Edits to a nanobody against a Nostocales peptidoglycan binding-like domain-containing protein

Target sequence: MSANVQTSQSLPTLQSGNTGEAVRYLQRILNCLSYGPVATDANFGPQTETAVKNFQSNYPPLAVDGVVGSQTWWQIVRVFADSSFCNNSAK

Starting nanobody, numbered sequentially along the chain rather than by an antibody scheme: QVKLEESGGGSVQAGGSLRLSCAASGHIDGFSFMGWFRQVPGKEREGVARINTAFGGTWYADSVRDRFTISQDNAKNTVYLQMNSLKLEDTAIYYCTLEEYDPRGGRRTAEVWGQGTQVTVSS

In silico complex, binder last:
Amino acid sequence: MSANVQTSQSLPTLQSGNTGEAVRYLQRILNCLSYGPVATDANFGPQTETAVKNFQSNYPPLAVDGVVGSQTWWQIVRVFADSSFCNNSAK
Amino acid sequence: QVKLEESGGGSVQAGGSLRLSCAASGHIDGFSFMGWFRQVPGKEREGVARINTAFGGTWYADSVRDRFTISQDNAKNTVYLQMNSLKLEDTAIYYCTLEEYDPRGGRRTAEVWGQGTQVTVSS
């Protein structure tokens, strides 16, 4: 039960206008969590921003700002790890 | 607390269609996701389709994309899985599921499974 702080250190802050593989990873997760469909094009556009805001509104401690900072990432990764639909197809 | 009532399974020839229904009863505090898993005996369960009941977002396994459609009737707390162009490989026990989340903390507070509905596709 040691605290695992590695999740807060590993991912960049993402928001509208950002590009790259971290954005694609976010898009895949949002789709799997049923906040999509968004294009998995590695471009953080309006569809991705809307999906992030929808996710944030379901998790009230998070600001609903469309910005994926460390707290939003932590919650996304935690929900993804717990999701039977995202992780259960191999198990 | 929350209960799921499943219906709509049965036998059908390949190429045919079936519609599964899943009605949730009981009080849902916060928000939920509903969907189906399926299981062939002796194999692991696999997710089939899922809907975010608050925002209408959907997810489908690749094996069923474009053949199956999940939808909801919010007035009845019911989701439907329309299964078209059925194949022998779709034969399985289909389980409706509901994941309930706390509206203040966002933590999953329940994972509810139906009793399962047999779907059999024959040639």

All structures and binding outcomes described here are computed predictions, not measurements.

Mutant 1. W59Y, in CDR2, is predicted to improve binding greatly over the starting design. The binder's Trp59 lies against Cys32 and Phe85, both in target helices. Tyrosine keeps these contacts and also packs against target Asn31. The smaller, more polar side chain probably fits better at a site that mixes hydrophobic and polar groups. This mutant becomes the running best.

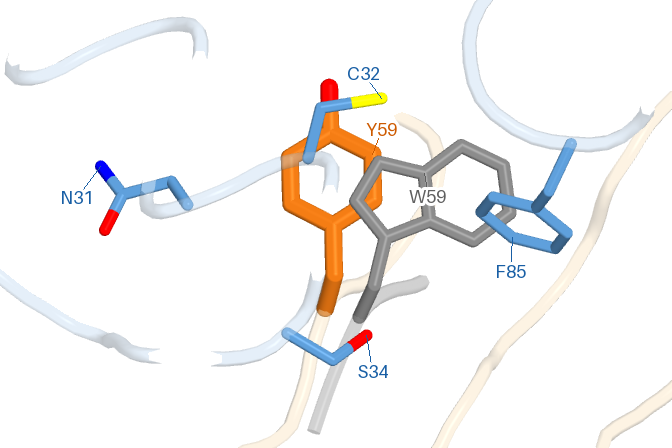
W59Y beside target Asn31, Cys32, Ser34 and Phe85, with the old side chain in gray, the new one in orange and target residues in blue. Dashes in these pictures mark polar contacts in a single prediction; only those that persist from model to model count as bonds in the text.

Mutant 2. With F55Q, also in CDR2, the modelled interface improves by a large margin. The binder's Phe55 rests on target Tyr35, Asn54 and Asn58. Glutamine gives up the Tyr35 contact but still packs on Asn54, and it hydrogen-bonds to the Asn54 backbone and to Ser57 and Asn58. This polar helix face appears to favor an amide, which can donate and accept hydrogen bonds, over a phenyl ring. The edit joins W59Y in the running best.

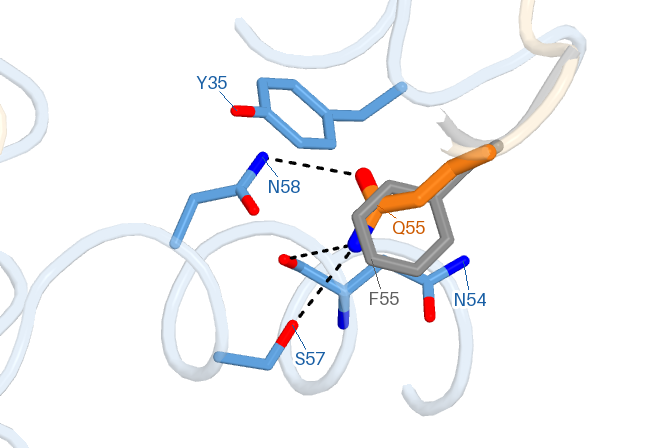
F55Q with target Tyr35, Asn54, Ser57 and Asn58.

Mutant 3. Y59S/G106Y/R108F scores below the running best. Binder Ser59 keeps the packing on target Cys32 and Phe85 and adds hydrogen bonds to Ser34 and to the backbones of Asn31, Cys32 and Ser34. In CDR3, Tyr106 only grazes the target, while Phe108 trades the arginine's hydrogen bond to the target Asp82 backbone for packing on target Asn58 and Tyr59. The pose shifts: binder Arg107 gains a salt bridge to Asp82, but binder Phe31 and Gln55 lose their contacts with Asn58. These losses may outweigh the gains, and none of the edits is kept.

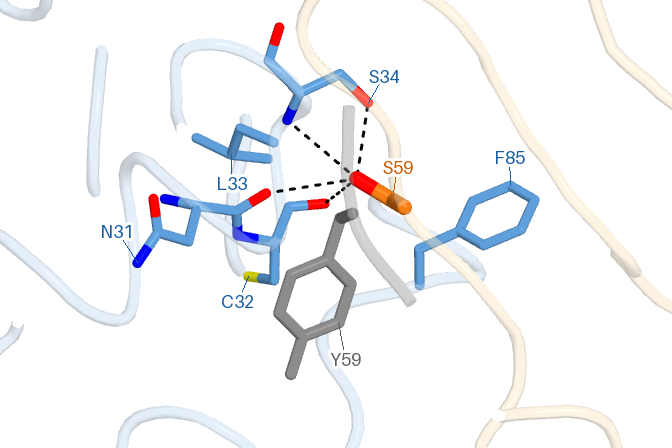
Y59S with target Asn31, Cys32, Leu33, Ser34 and Phe85.

Mutant 4. N52R, in CDR2, is predicted to impair binding severely. The binder's Asn52 packs on target Ser34 and hydrogen-bonds to its backbone. Arginine retains that bond but packs on target Tyr35 instead, and its neighbors are disturbed: binder Arg50 loses its hydrogen bond to Ser34, and Gln55 its bond to the target Asn54 backbone. A long, charged side chain seems hard to accommodate within this polar network.

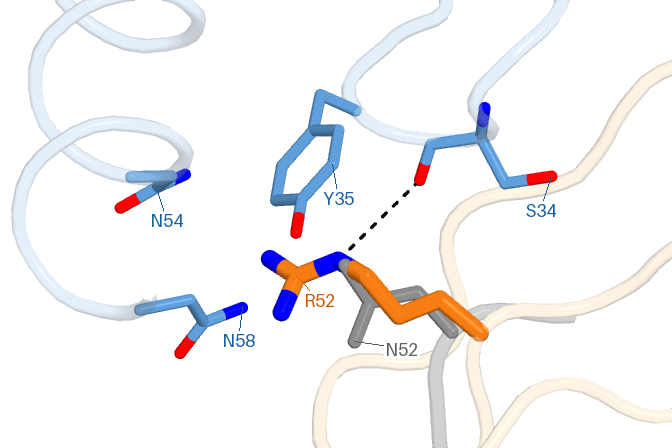
N52R with target Ser34, Tyr35, Asn54 and Asn58.

Mutant 5. N52Y underperforms the running best in silico by a wide margin. The mutant cannot be placed reliably on the target, so its contacts are unknown. Together with the arginine result, this suggests that the space beside target Ser34 suits the compact asparagine and has little room for a large side chain.

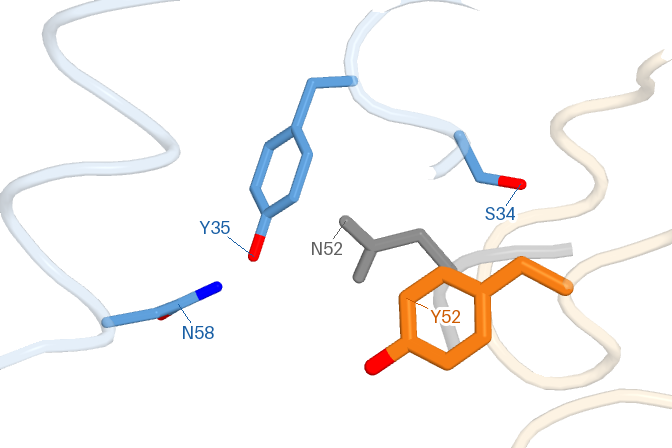
N52Y with target Ser34, Tyr35 and Asn58.

Mutant 6. For F31S/N52D/Y59L, the modelled interface deteriorates sharply, and the binding position is again uncertain. The edits remove the CDR1 ring that lies on target Asn58 and Tyr59, and the CDR2 ring that lies on target Asn31, Cys32 and Phe85. They also replace the amide at binder position 52 with a carboxylate, which cannot donate a hydrogen bond. Any of these changes could be responsible.

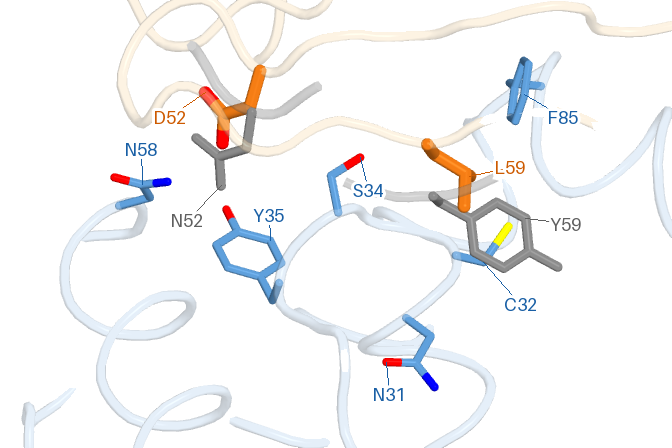
Y59L and N52D with target Asn31, Cys32, Ser34, Tyr35, Asn58 and Phe85.

Mutant 7. F33L/Y101L/E111D scores far below the running best. In CDR1, the binder's Phe33 packs on target Ser34 and Tyr35, whereas leucine merely brushes target Leu33. In CDR3, Leu101 stays peripheral and Asp111 gains a hydrogen bond to target Ser84. Binder Arg50 turns from target Leu33 and Ser34 toward Cys32 and Ser83, and Asn52 loses its bond to the Ser34 backbone. The aromatic ring at binder position 33 may support this network, although its effect is not isolated.

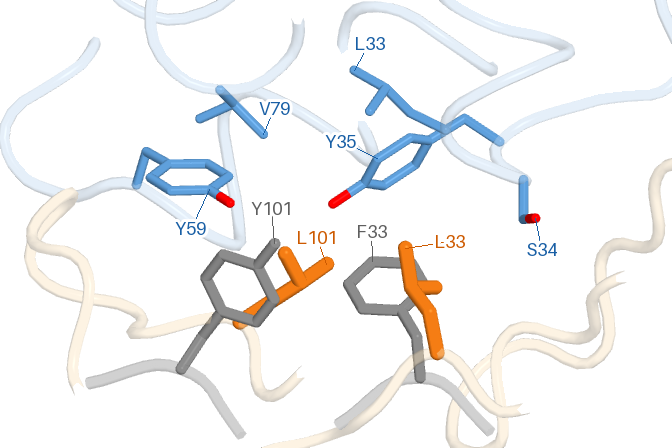
F33L and Y101L with target Leu33, Ser34, Tyr35, Tyr59 and Val79.

Mutant 8. G57N/P103Y/R104G is predicted to impair binding heavily. The binder's Gly57, in CDR2, sits at the edge of target Ser34 and Gly36. Asparagine adds packing on target Tyr35 and a hydrogen bond to the Gly36 backbone, but the adjacent binder Thr58 loses its main-chain bond with Gly36, and Gln55 its bond to target Asn58. The CDR3 positions make only glancing contact near target Pro60, before and after. A side chain at binder position 57 may hold the two backbones apart.

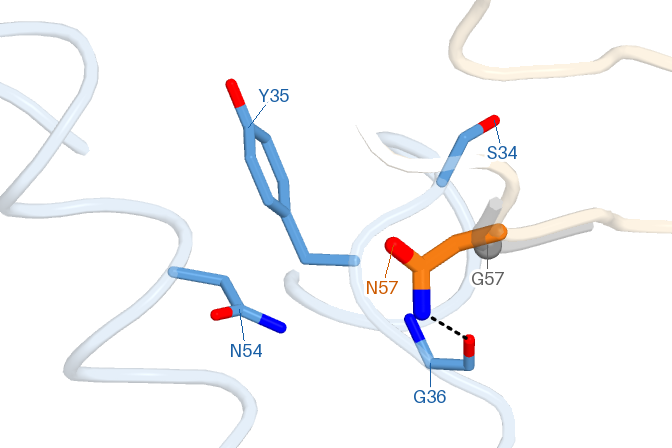
G57N with target Ser34, Tyr35, Gly36 and Asn54.

Mutant 9. Y59S/D102S/G106Y outperforms the running best in silico. Binder Ser59 again hydrogen-bonds to target Ser34 and to the backbones of Asn31, Cys32 and Ser34, while still packing on Cys32 and Phe85. A small hydroxyl side chain can plausibly reach main-chain groups that a ring only covers. In CDR3, position 102 has no lasting contact either way and Tyr106 only skims target Tyr59, Gln75 and Arg78. Serine 59 is thus the likeliest source of the gain, though it is not tested alone. Comparison with mutant 3 suggests that R108F was costly there, but D102S also differs between the two. All three edits enter the running best.

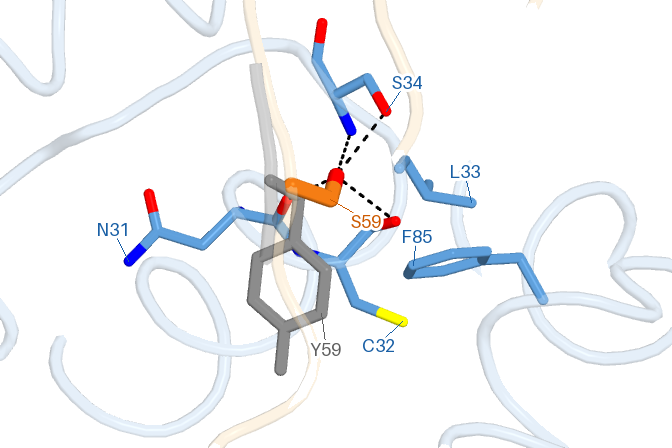
Y59S with target Asn31, Cys32, Leu33, Ser34 and Phe85.

Mutant 10. With F31I/G57N/S59W, the modelled interface deteriorates greatly. Binder Ile31 keeps the contact with target Asn58 but not with target Tyr59. Binder Trp59 packs on target Asn31, Cys32 and Phe85 without the serine's hydrogen bonds. Binder Asn57 contacts target Tyr35 and Gly36, and as in mutant 8 the main-chain bond between binder Thr58 and Gly36 disappears. Each edit may contribute to the decline.

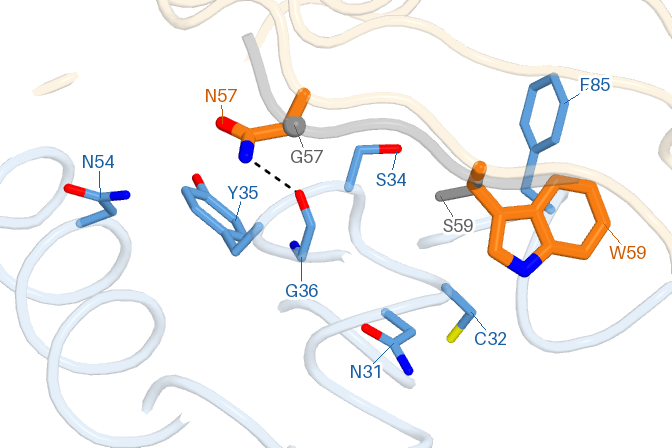
S59W and G57N with target Asn31, Cys32, Ser34, Tyr35, Gly36, Asn54 and Phe85.

Mutant 11. Y101F, in CDR3, leaves predicted binding essentially unchanged. Either ring makes only faint contact with target Tyr59, so the hydroxyl appears to contribute little. A main-chain hydrogen bond forms elsewhere, between binder Asp62 and target Ala90, without evident benefit. The running best retains Tyr101.

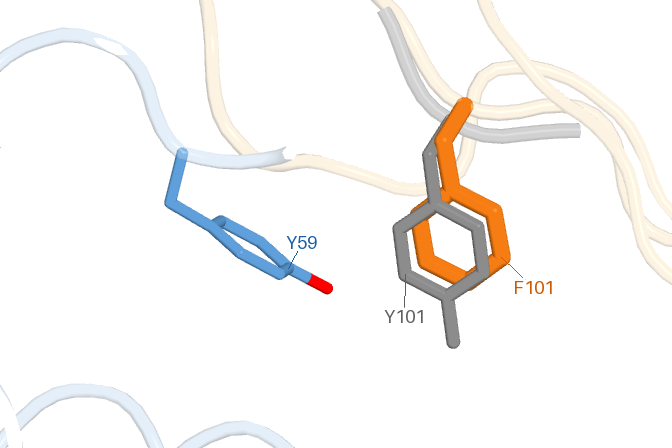
Y101F with target Tyr59.

Mutant 12. F33H/R50H/Q55L underperforms the running best badly in silico. Binder His33 hydrogen-bonds to target Tyr35 and the Leu33 backbone, while His50 keeps contact with target Ser34 and Phe85 but lacks the arginine's bond to Leu33. Binder Leu55 packs on target Tyr35 and Asn54 and cannot form the glutamine's hydrogen bonds. Binder Asn52 and Ser59 also lose their bonds to the Ser34 backbone, and Thr58 its bond with target Gly36. New CDR3 contacts with target Gln75, Arg78 and Asp82 apparently do not offset this disruption of CDR2.

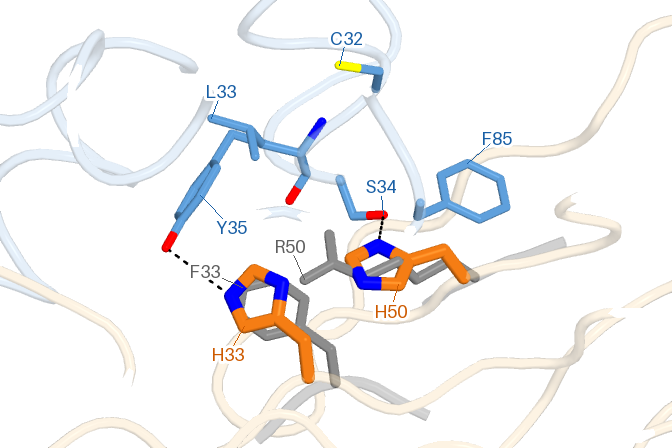
R50H and F33H with target Cys32, Leu33, Ser34, Tyr35 and Phe85.

Mutant 13. D29S, in CDR1, scores level with the running best. Neither aspartate nor serine makes a consistent contact with the target, which probably explains why removing the charge matters so little. The edit is not carried forward.

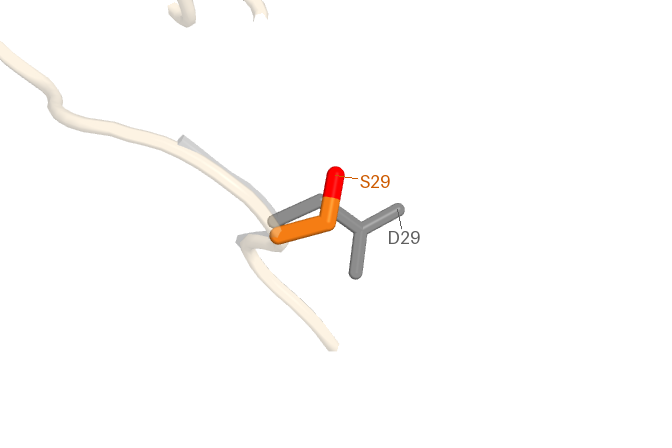
D29S, with no target residue near enough to be drawn.

Mutant 14. G57L is predicted to impair binding substantially. Leucine adds packing on target Tyr35 and Asn54, yet the main-chain bond between binder Thr58 and target Gly36 is lost, as are the bonds from binder Gln55 to target Asn58 and from Ser59 to the target Cys32 backbone. This single edit echoes both mutants carrying G57N. Glycine probably lets CDR2 approach the target loop more closely than either a polar or a hydrophobic side chain allows.

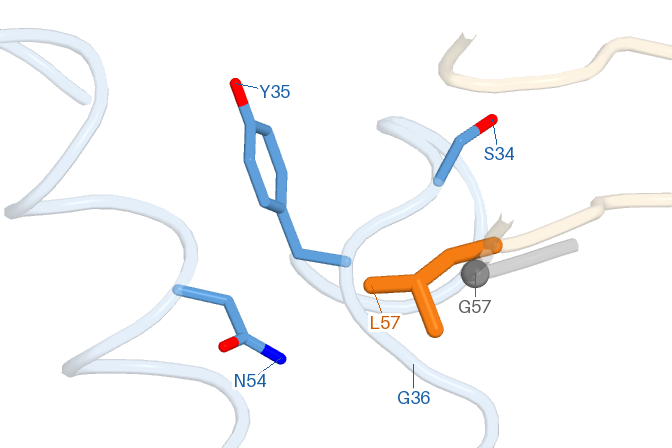
G57L with target Ser34, Tyr35, Gly36 and Asn54.

Mutant 15. Q55F/S59W/Y106G, which restores three starting residues, scores far below the running best. Binder Phe55 packs on target Asn54 and Asn58, and Trp59 on target Asn31, Cys32 and Phe85, but the hydrogen bonds of the glutamine and serine are gone. The backbones of binder Gly105 and Gly106 bond to target Arg78, while binder Arg107 comes close to that like charge. The result agrees with mutants 1 and 2, in which each of these CDR2 rings was the poorer option.

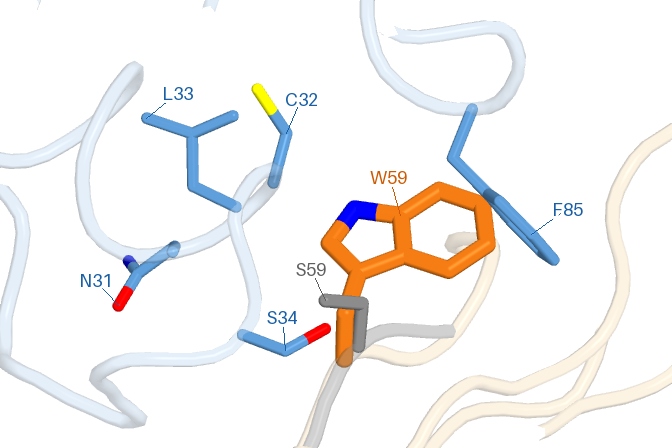
S59W with target Asn31, Cys32, Leu33, Ser34 and Phe85.

Mutant 16. With A110S, in CDR3, the modelled interface holds steady. Neither residue engages the target consistently. Nearby, binder Glu111 gains a hydrogen bond to target Ser84 and binder Arg107 approaches the positively charged target Arg78, with no clear net effect. The running best keeps Ala110.

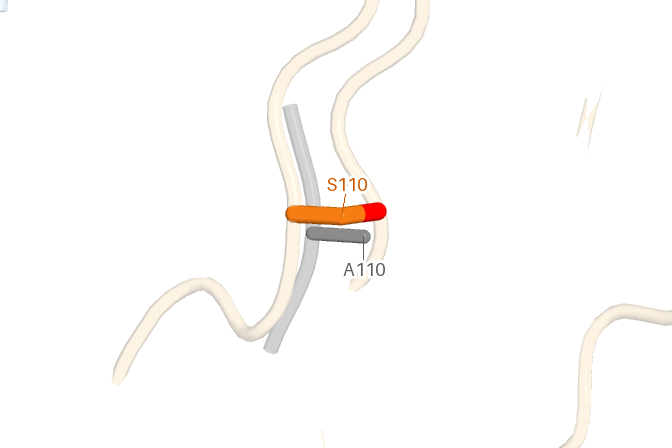
A110S, which lies too far from the target for any of its residues to be drawn.

Mutant 17. F33Y/N52D/R104D is predicted to impair binding severely, and no dependable binding arrangement emerges. The edits add a hydroxyl to the ring that lies on target Ser34 and Tyr35, place a negative charge beside Ser34, and reverse a peripheral charge near target Pro60. N52D is shared with mutant 6, which behaves similarly, so it is a reasonable suspect, but it never appears alone.

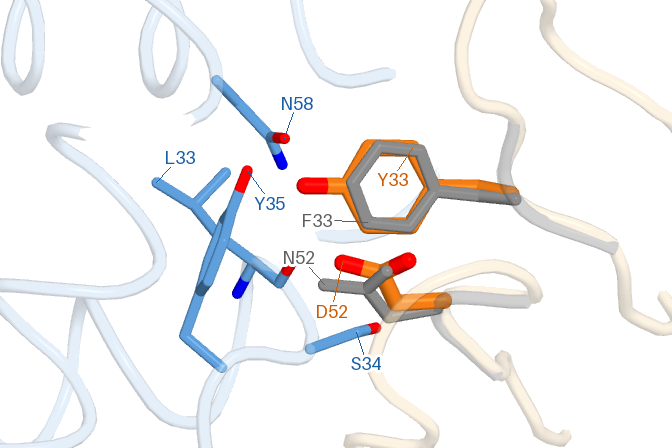
F33Y and N52D, laid onto the earlier design's pose, with target Leu33, Ser34, Tyr35 and Asn58.

The best design overall is mutant 9, which differs from the start by F55Q/W59S/D102S/G106Y. It is predicted to bind far better than the starting nanobody, and its interface is modelled with confidence.

Final sequence: QVKLEESGGGSVQAGGSLRLSCAASGHIDGFSFMGWFRQVPGKEREGVARINTAQGGTSYADSVRDRFTISQDNAKNTVYLQMNSLKLEDTAIYYCTLEEYSPRGYRRTAEVWGQGTQVTVSS

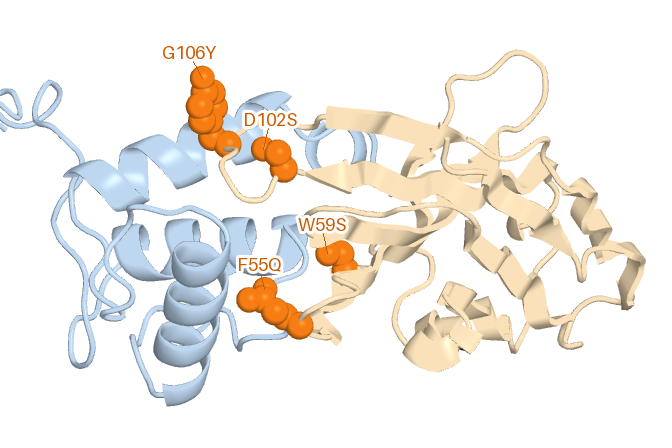
The final complex, with the target in pale blue, the binder in pale orange and the side chains that differ from the start as orange spheres.

On this target, the predictions favor a close-fitting, polar CDR2 laid along the stretch from target Asn31 to Gly36. Binder Arg50 hydrogen-bonds to target Leu33 and Ser34 and packs on Phe85, while a compact, neutral asparagine at binder position 52 meets the Ser34 backbone. Position 55 favors glutamine, whose amide matches target Asn54, Ser57 and Asn58. Position 57 favors glycine, which appears to let binder Thr58 pair with the target Gly36 backbone. At position 59, tyrosine is preferred to tryptophan, and serine seems better still, although that evidence comes from combined edits.

Around this core, the favored design keeps aromatic packing from CDR1, with Phe31 on target Asn58 and Tyr59 and Phe33 on target Ser34 and Tyr35. Binder Arg108 bonds to the target Asp82 backbone, and the framework covers target Ser84, Phe85, Asn88 and Ala90. Support for the side chains at 31, 33, 50 and 108 likewise rests on combined edits. The modest changes tried at binder positions 29, 101 and 110 make little predicted difference.

The predictions argue against large or charged residues at binder position 52, an added side chain at 57, hydrophobic residues at 55 and tryptophan at 59. Extra packing is generally not favored when it comes at the cost of the CDR2 hydrogen bonds.